# Minibinder design against a Kushneria nicotinamidase-related amidase

Target sequence: MDALLVIDMQIGICTGRPCHDIDGVINRINALAAGMRAQGSPVIHLQFDGAPESAMAPLHAGWQLLPPIERPDMDRVIRRDASDAFLGTALAESLREAGVTRLLLTGHATELAVDTTLRAALSHGFDVVAVADAHTTCDRGALSADTIIDHHQQIWTRLASPAAHLELLSTATLLRSGFTVASPGNAHYHVRASASFRLECSC

Starting binder: PSELEKQMTGNDREYFKDFKELLLAVKDGDEDNVKNILKIIKAGYEAGLFDLQLLLDVLEEYADDNGISIMTFYHVVVLVDMAVS

Here is the predicted structure of the unmutated complex.
């Protein structure tokens, strides 16, 4: 059984530098998640707990999941404080209890939590699909975001993993191959700007 | 005027000018202006002069109405939250 991991799609990822194709990535994550739910497969949101003084600290605005990311109550949220989403979390146990053997990885950032979690998943014996158009990052120094994304995808196809398989597949391929949600009429996946946001009071 | 805009007091309307300038400064990458505006917003917030959640809700409507990316609005939200925390 497959599970979808949605890594760190939190408000604070928009601070400072723009994420590459963030609206497109959000739309594709929502489409994949809808397909997964329709097949009874788990959708798991990973939420990073930043350092107490950071914008990503729990209860700050930046820590909250992006409102355009659809998260019905049936989806699970797992909090973490390491780049490796397995380290110090119930993720591996939860996936095994659900009978999950393959992970579809999406979210932010390509070269950080996505890359670290991808490699850890292989070491834990999970097959991995890196969803080629459903992870993102920002520019870093002299490297553009799209260069970082392309570089990591090339490296991932070269990883040696004798016990677990890694594939690089597009959202369109995944939706066509077994996650297509048969919507009545001509449904279009769309990122909504109208989602309500509320600041949490810690007092 | 929207239903949210009708809820604003006179002080809310004055500080909303600063919130709009902040949104545009963030959109344009004007870091010095961002810092200066955040100081004004922080001082007004600490003095209890405006309804922060109301102004952010109205600013979200303004961003949408003016074709400003929702991600620029979320960046403003993060900056304001950190300034007033």
């Amino acid at each position: 059984m497959d599970a979808l991991l949605v890594i760190d799609m939190q408000i604070g990822i928009c601070t400072g530098r723009p994420c590459h194709d963030i609206d497109g990535v959000i739309n594709r994550i929502n489409a994949l998640a809808a397909g997964m739910r329709a097949q009874g497969s788990p959708v798991i949101h990973l939420q990073f707990d930043g350092a107490p003084e950071s914008a990503m600290a729990p209860l700050h605005a930046g820590w909250q999941l992006l409102p355009p990311i659809e998260r019905p109550d049936m989806d699970r949220v797992i909090r973490r404080d390491a780049s490796d989403a397995f380290l110090g979390t119930a993720l591996a146990e939860s996936l095994r209890e659900a009978g999950v053997t393959r992970l579809l990885l999406t979210g932010h950032a390509t070269e950080l939590a996505v890359d670290t979690t991808l490699r850890a998943a292989l070491s834990h014996g999970f097959d991995v699909v890196a969803v080629a158009d459903a992870h993102t990052t920002c520019d870093r120094g002299a490297l553009s975001a799209d260069t970082i994304i392309d570089h990591h995808q090339q490296i991932w196809t070269r990883l040696a993993s004798p016990a677990a398989h890694l594939e690089l597949l597009s959202t369109a391929t995944l939706l066509r191959s077994g996650f297509t949600v048969a919507s009545p009429g001509n449904a279009h996946y769309h990122v909504r700007a109208s989602a309500s946001f509320r600041l949490e009071c810690s007092c | 005027p929207s239903e949210l805009e009708k809820q604003m007091t006179g002080n809310d309307r004055e500080y909303f000018k600063d919130f709009k300038e902040l949104l545009l400064a963030v959109k344009d990458g004007d870091e010095d202006n961002v810092k200066n505006i955040l100081k004004i917003i922080k001082a007004g917030y600490e003095a209890g002069l405006f309804d922060l959640q109301l102004l952010l809700d109205v600013l979200e409507e303004y961003a949408d109405d003016n074709g400003i990316s929702i991600m620029t609005f979320y960046h403003v939200v993060v900056l304001v939250d950190m300034a007033v925390s």

All structures and effects on binding described here are computed predictions, and none is a measurement.

## Helices 4 and 5 and the C-terminus

The binder bearing D57E/Y74R/D81Q/M82R is predicted to stick to the target far worse than the starting design, which remains the template. No reliable pose emerges. D57, in helix 4, has no lasting contact to lose, but the other changes strike the binding face of helix 5. There Y74 rests on target I11, L66, P67 and P68, D81 hydrogen-bonds to target H60 and the A61 backbone, and M82 lies against target S54, A55 and H60. Arginine probably suits the nonpolar patch poorly, though no single change can be blamed.

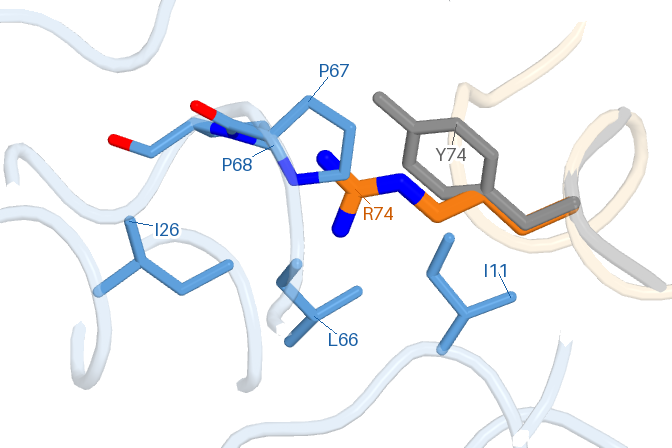
Y74R laid onto the template's pose near target I11, I26, L66, P67 and P68, with the old side chain gray, the new one orange and target residues blue. Dashes in these pictures mark polar contacts in a single prediction; the text goes by what most predictions agree on, which may be fewer bonds.

With S85R, the binder is predicted to grip about the same, and the template stays. The C-terminal serine only grazes target H60, whereas the longer arginine lies against it and hydrogen-bonds to the target's L59 backbone. Binder H75 also gains target C14, but D81 loses its hydrogen bond to H60 and M82 loses touch with that residue. The gains and losses may simply cancel.

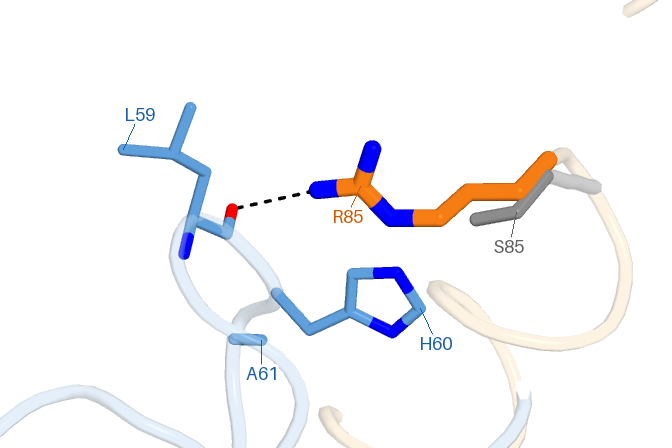
S85R beside target L59, H60 and A61.

By prediction, L52D/L56F/H75K/D81S is a large loss for binding. The new residues at 52 and 56, in helix 4, still touch target L199, although aspartate puts a charge against that leucine. K75 keeps target T15 and adds C14, but lacks the histidine's hydrogen bond to the G16 backbone. S81 bonds to the target's L199 backbone instead of H60 and A61. Fresh contacts from binder Y45, Q53 and F73 to target L199, S196 and F197, respectively, apparently fail to compensate.

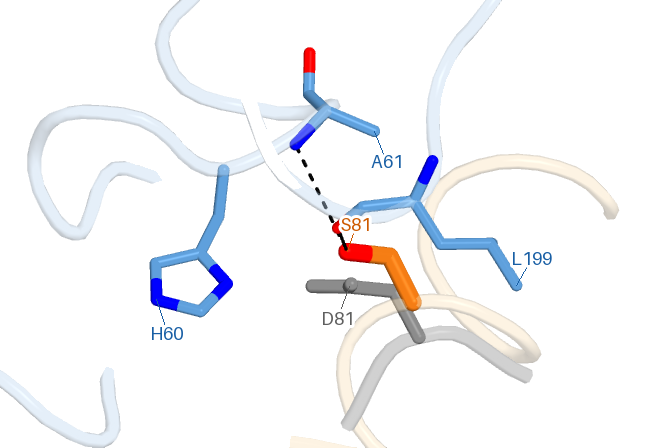
D81S with target H60, A61 and L199.

The design carrying D81T alone is expected to stick far worse than the template, and it has no dependable pose. The aspartate hydrogen-bonds to target H60 and the A61 backbone while also touching L199. Threonine is neutral and branches close to the main chain, so it probably cannot reproduce the carboxylate's reach and bonding geometry.

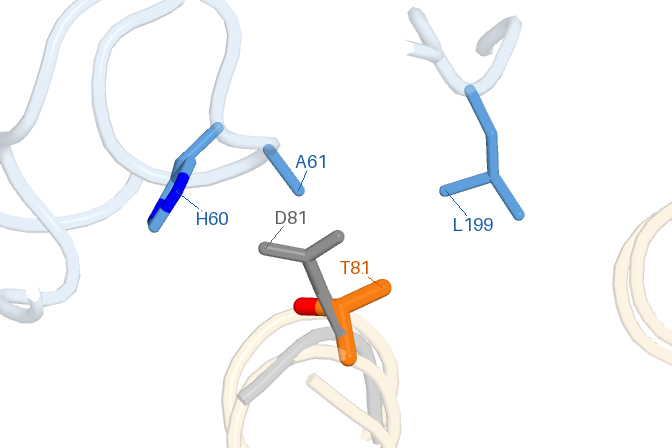
D81T near target H60, A61 and L199.

With L24Y/N36S/H75K/V77A, the modelled grip is far worse, and the binder's placement is uncertain. L24 and N36, in helices 2 and 3, make no steady contact with the target. In helix 5, H75 touches target T15 and bonds to the G16 backbone, while V77 sits against target F197. A flexible lysine and a smaller alanine could weaken these contacts, but their effects are not tested separately.

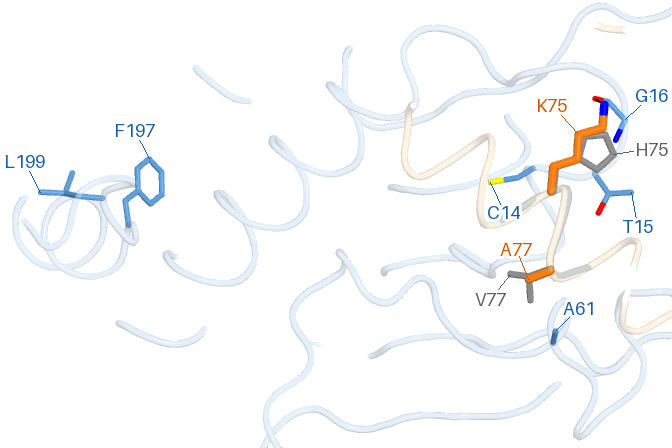
H75K/V77A with target C14, T15, G16 and F197.

L52N/D64S/D81L/M82L comes out as a large predicted loss for binding, with no trustworthy pose. D64, in helix 4, has no regular partner on the target. Asparagine at 52 offers target L199 a polar group in place of a leucine, and leucine at 82 is shorter than the methionine lying on target S54, A55 and H60. Leucine at 81 cannot make the aspartate's side-chain hydrogen bonds, a plausible cause given D81T.

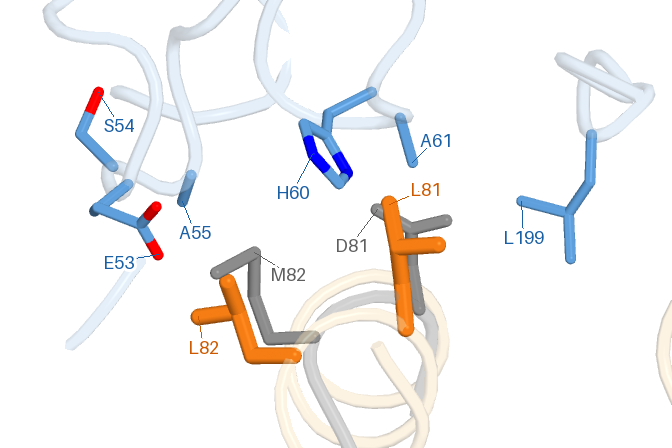
D81L/M82L laid onto the template's pose near target S54, A55, H60, A61 and L199.

The binder bearing M82Y is predicted to stick worse than the template. Tyrosine keeps target S54 and A55 and adds a hydrogen bond to the E53 backbone, but gives up H60. Further along helix 5, binder M71 trades target C14 for T15, and Y74 loses target L66. The rigid ring may seat the helix less well than flexible methionine, at a cost the new bond does not repay.

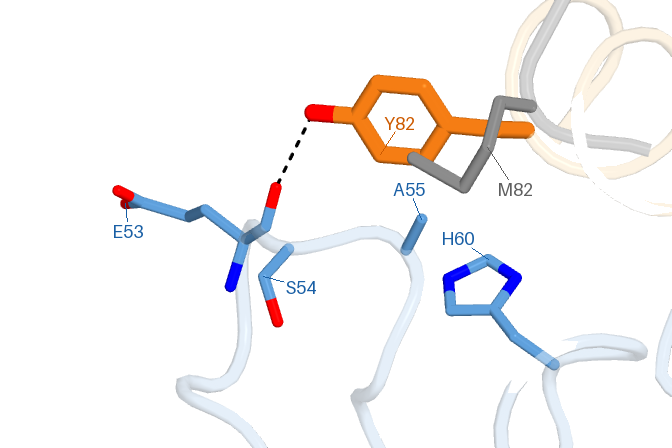
M82Y against target E53, S54, A55 and H60.

## The loop before helix 4 and the helix 5 face

With L49K, the binder is predicted to grip the target better, and this design becomes the template. Position 49 lies in a binder loop, where neither leucine nor lysine makes steady contact with the target. Lysine is generally more comfortable in water, but the contacts do not explain the gain.

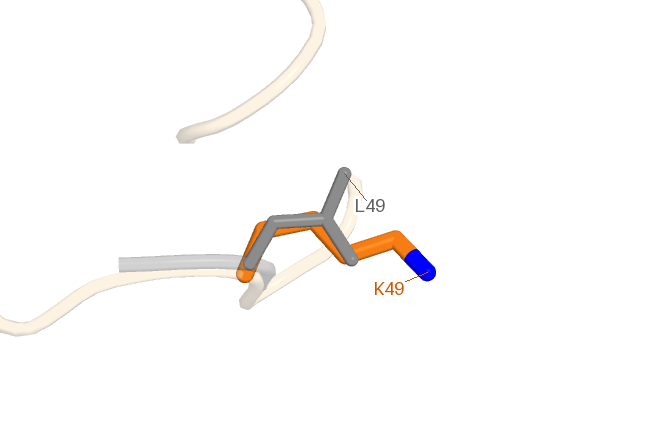
L49K, with no target residue close enough to be drawn.

In the model, Q53F/D81I/M82Y/S85P is a large loss for binding against the L49K template, and no clear pose is found. Phenylalanine removes the amide of Q53, in helix 4, which hydrogen-bonds to the target's L199 backbone. Isoleucine likewise removes the group that bonds D81 to target H60 and A61. M82Y is already unfavorable alone, while proline replaces a serine that only brushes H60. The lost hydrogen bonds are likely contributors.

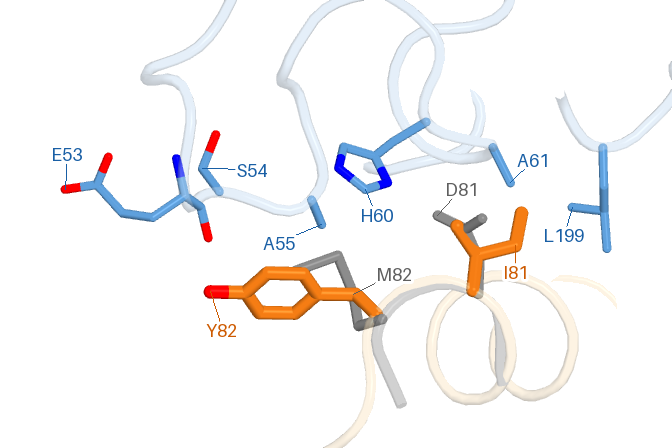
M82Y/D81I laid onto the template's pose near target S54, A55, H60, A61 and L199.

The design carrying M82Q is expected to stick worse than the template. Methionine nestles against target S54, A55 and H60, whereas glutamine only skims E53, S54 and A55. The side chains are similar in length, but an amide prefers water more than a thioether does. Together with M82Y, this suggests that the site favors a side chain that is both flexible and nonpolar.

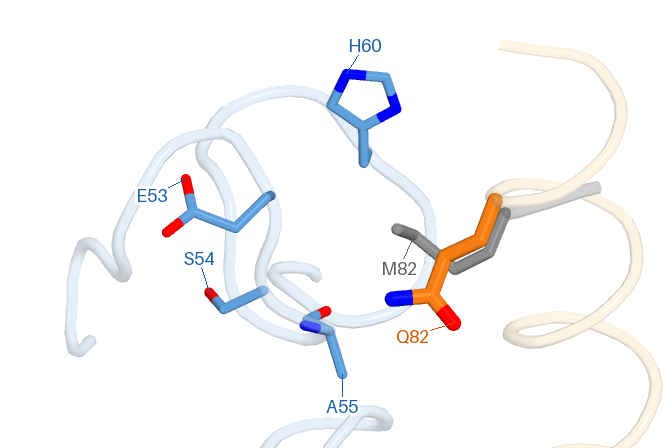
M82Q beside target E53, S54, A55 and H60.

With L52I/M71Q/Y74T/V78R, the computed grip is far worse, and the binder cannot be placed reliably. In this template, M71 touches target C14, I22 and L66, Y74 covers C14 and L66 through P68, and V78 meets I11 and T15. The changes make this face of helix 5 more polar, strip away its ring and add a bulky charge, which probably spoils the fit together. Isoleucine at 52, opposite target L199, is chemically milder but is not tested alone.

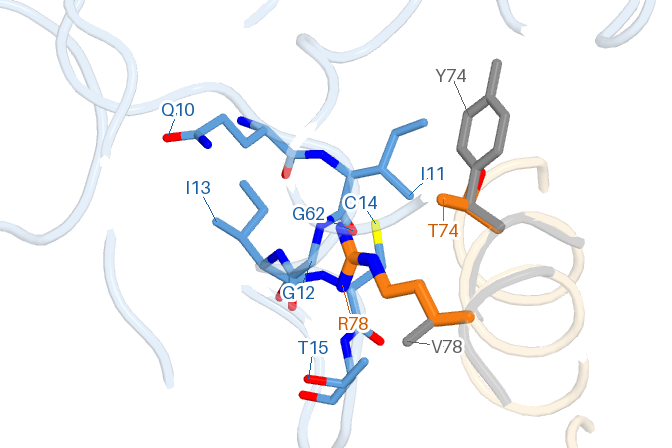
Y74T/V78R laid onto the template's pose near target I11, G12, C14, T15 and G62.

M71V is predicted to be a large loss for binding. Valine still touches target C14 and I22 but no longer reaches L66, and binder M82, further along the helix, loses target S54 and H60. Being nonpolar is apparently not enough here. Valine is shorter and less suited to a helix than methionine, and either property could alter how helix 5 sits.

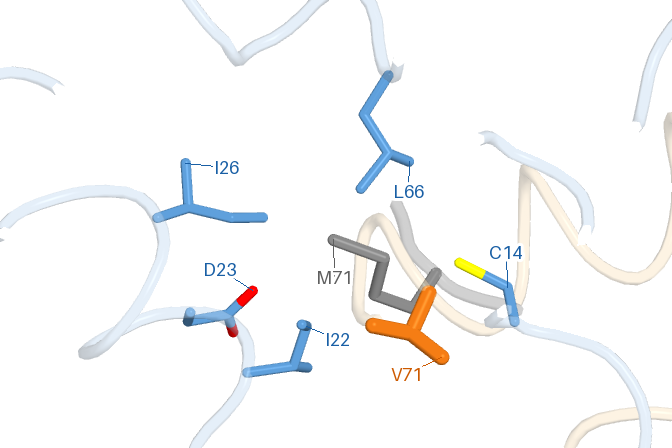
M71V with target C14, I22, D23, I26 and L66.

The binder bearing L24Y/N36S/Y74F/S85R is predicted to stick better than the template and replaces it, carrying L49K along. Positions 24 and 36 remain without steady target contacts. F74 keeps the tyrosine's hold on target C14, L66, P67 and P68 and adds I11, so dropping the hydroxyl may suit this nonpolar patch. R85 lies against target H60, while D81 loses its hydrogen bond to that residue and M82 its contact, as with S85R alone. That change made no predicted difference earlier, leaving Y74F a plausible but unproven source of the gain.

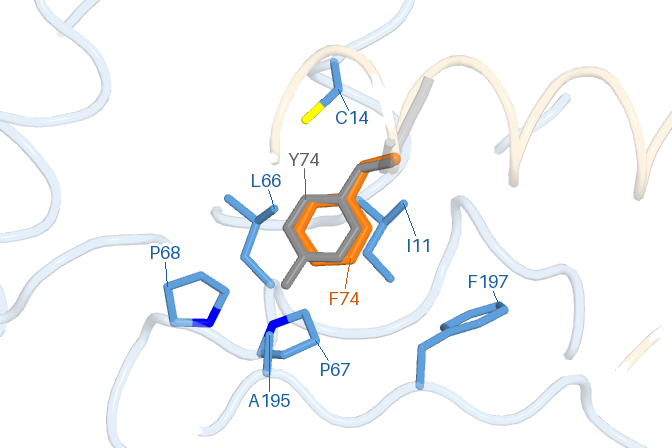
Y74F among target I11, C14, L66, P67, P68 and F197.

## The target's C-terminal stretch and the H60 region

With D64H, the binder is expected to grip about as well as the new template, which is kept. The aspartate in helix 4 only grazes target R192, and the histidine only grazes A193. Removing a negative charge near an arginine might seem costly, but the contact is probably too marginal to matter.

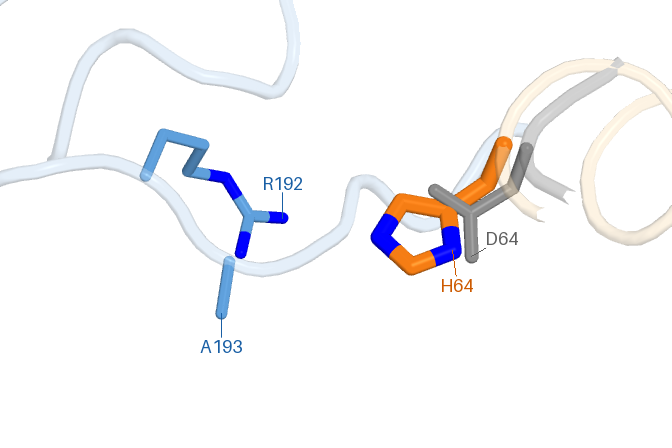
D64H near target R192 and A193.

By prediction, L52K/Q53V/D81Y/M82W is a large loss for binding and leaves no credible pose. Lysine brings a charge to the position facing target L199. Valine cannot replace the hydrogen bonds from Q53 to the target's F197 and L199 backbone. Large rings take over from D81, bonded to the target's A61 backbone, and M82, resting on S54 and A55. Lost bonds and crowding may both contribute.

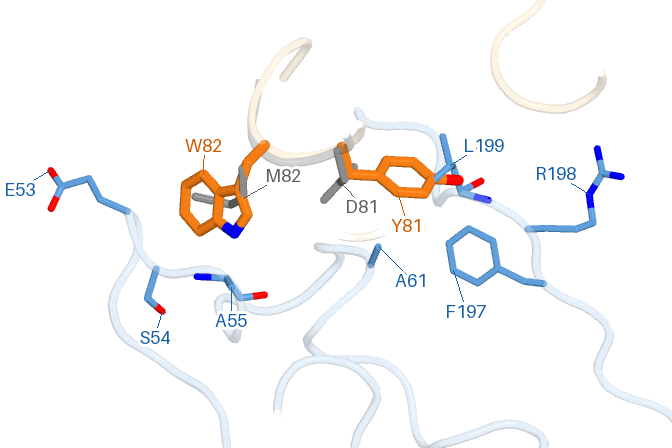
M82W/D81Y laid onto the template's pose near target S54, A55, A61 and L199.

The design carrying Q53E/D57P/M82L/R85T is predicted to stick far worse than the template, and its pose shifts. Glutamate lacks the glutamine's hydrogen-bond donor and loses its contacts with target F197, R198 and L199. Proline gives up only a faint touch on F197 but may distort helix 4. L82 keeps just target A55, and T85 hardly reaches H60. Binder F74 and H75 lose target C14, and V78 loses I11. Regained contacts, including the bond from D81 to target H60, apparently do not make up for this.

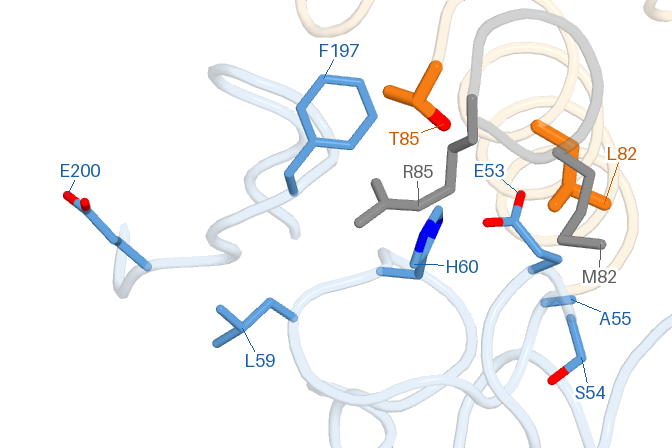
M82L/R85T with target E53, S54, A55, L59 and H60.

## The resulting complex

The best design carries L24Y/N36S/L49K/Y74F/S85R. It is predicted to bind far better than the starting binder, and its interface is modelled with confidence.

Its sequence: PSELEKQMTGNDREYFKDFKELLYAVKDGDEDNVKSILKIIKAGYEAGKFDLQLLLDVLEEYADDNGISIMTFFHVVVLVDMAVR

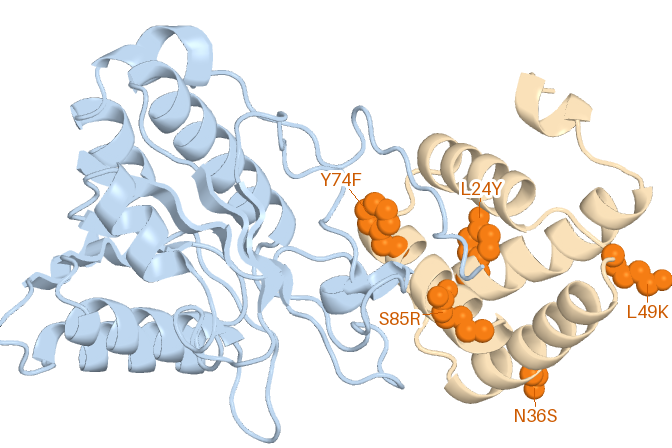
The whole final complex, with the target pale blue, the binder pale orange and side chains that differ from the start as orange spheres.

## What the target wants from a binder

The predictions favor a largely nonpolar face on binder helix 5. It has a long methionine at 71 against target C14 and I22, and an aromatic ring at 74 over I11, C14 and L66 through P68. Valines at 77 and 78 meet target F197 and the I11/T15 patch, respectively, with H75 on C14 and T15. Toward the helix's end, the predictions favor aspartate at 81, bonded to the target's A61 backbone, and flexible methionine at 82 on S54 and A55. The bond from D81 to target H60 appears dispensable, and R85 can lie on that histidine.

On helix 4, the best design keeps L52 and L56 against target L199, with Q53 bonded to the backbone of F197 and L199, though none is tested alone. Lysine is favored over leucine at 49 despite making no steady contact, and position 64 tolerates histidine.

The clearest things to avoid are valine at 71, threonine at 81, and tyrosine or glutamine at 82. Every design that replaces D81 is predicted to bind far worse. So are those that put charges on the nonpolar contacts or replace Q53, although that evidence comes only from combined changes.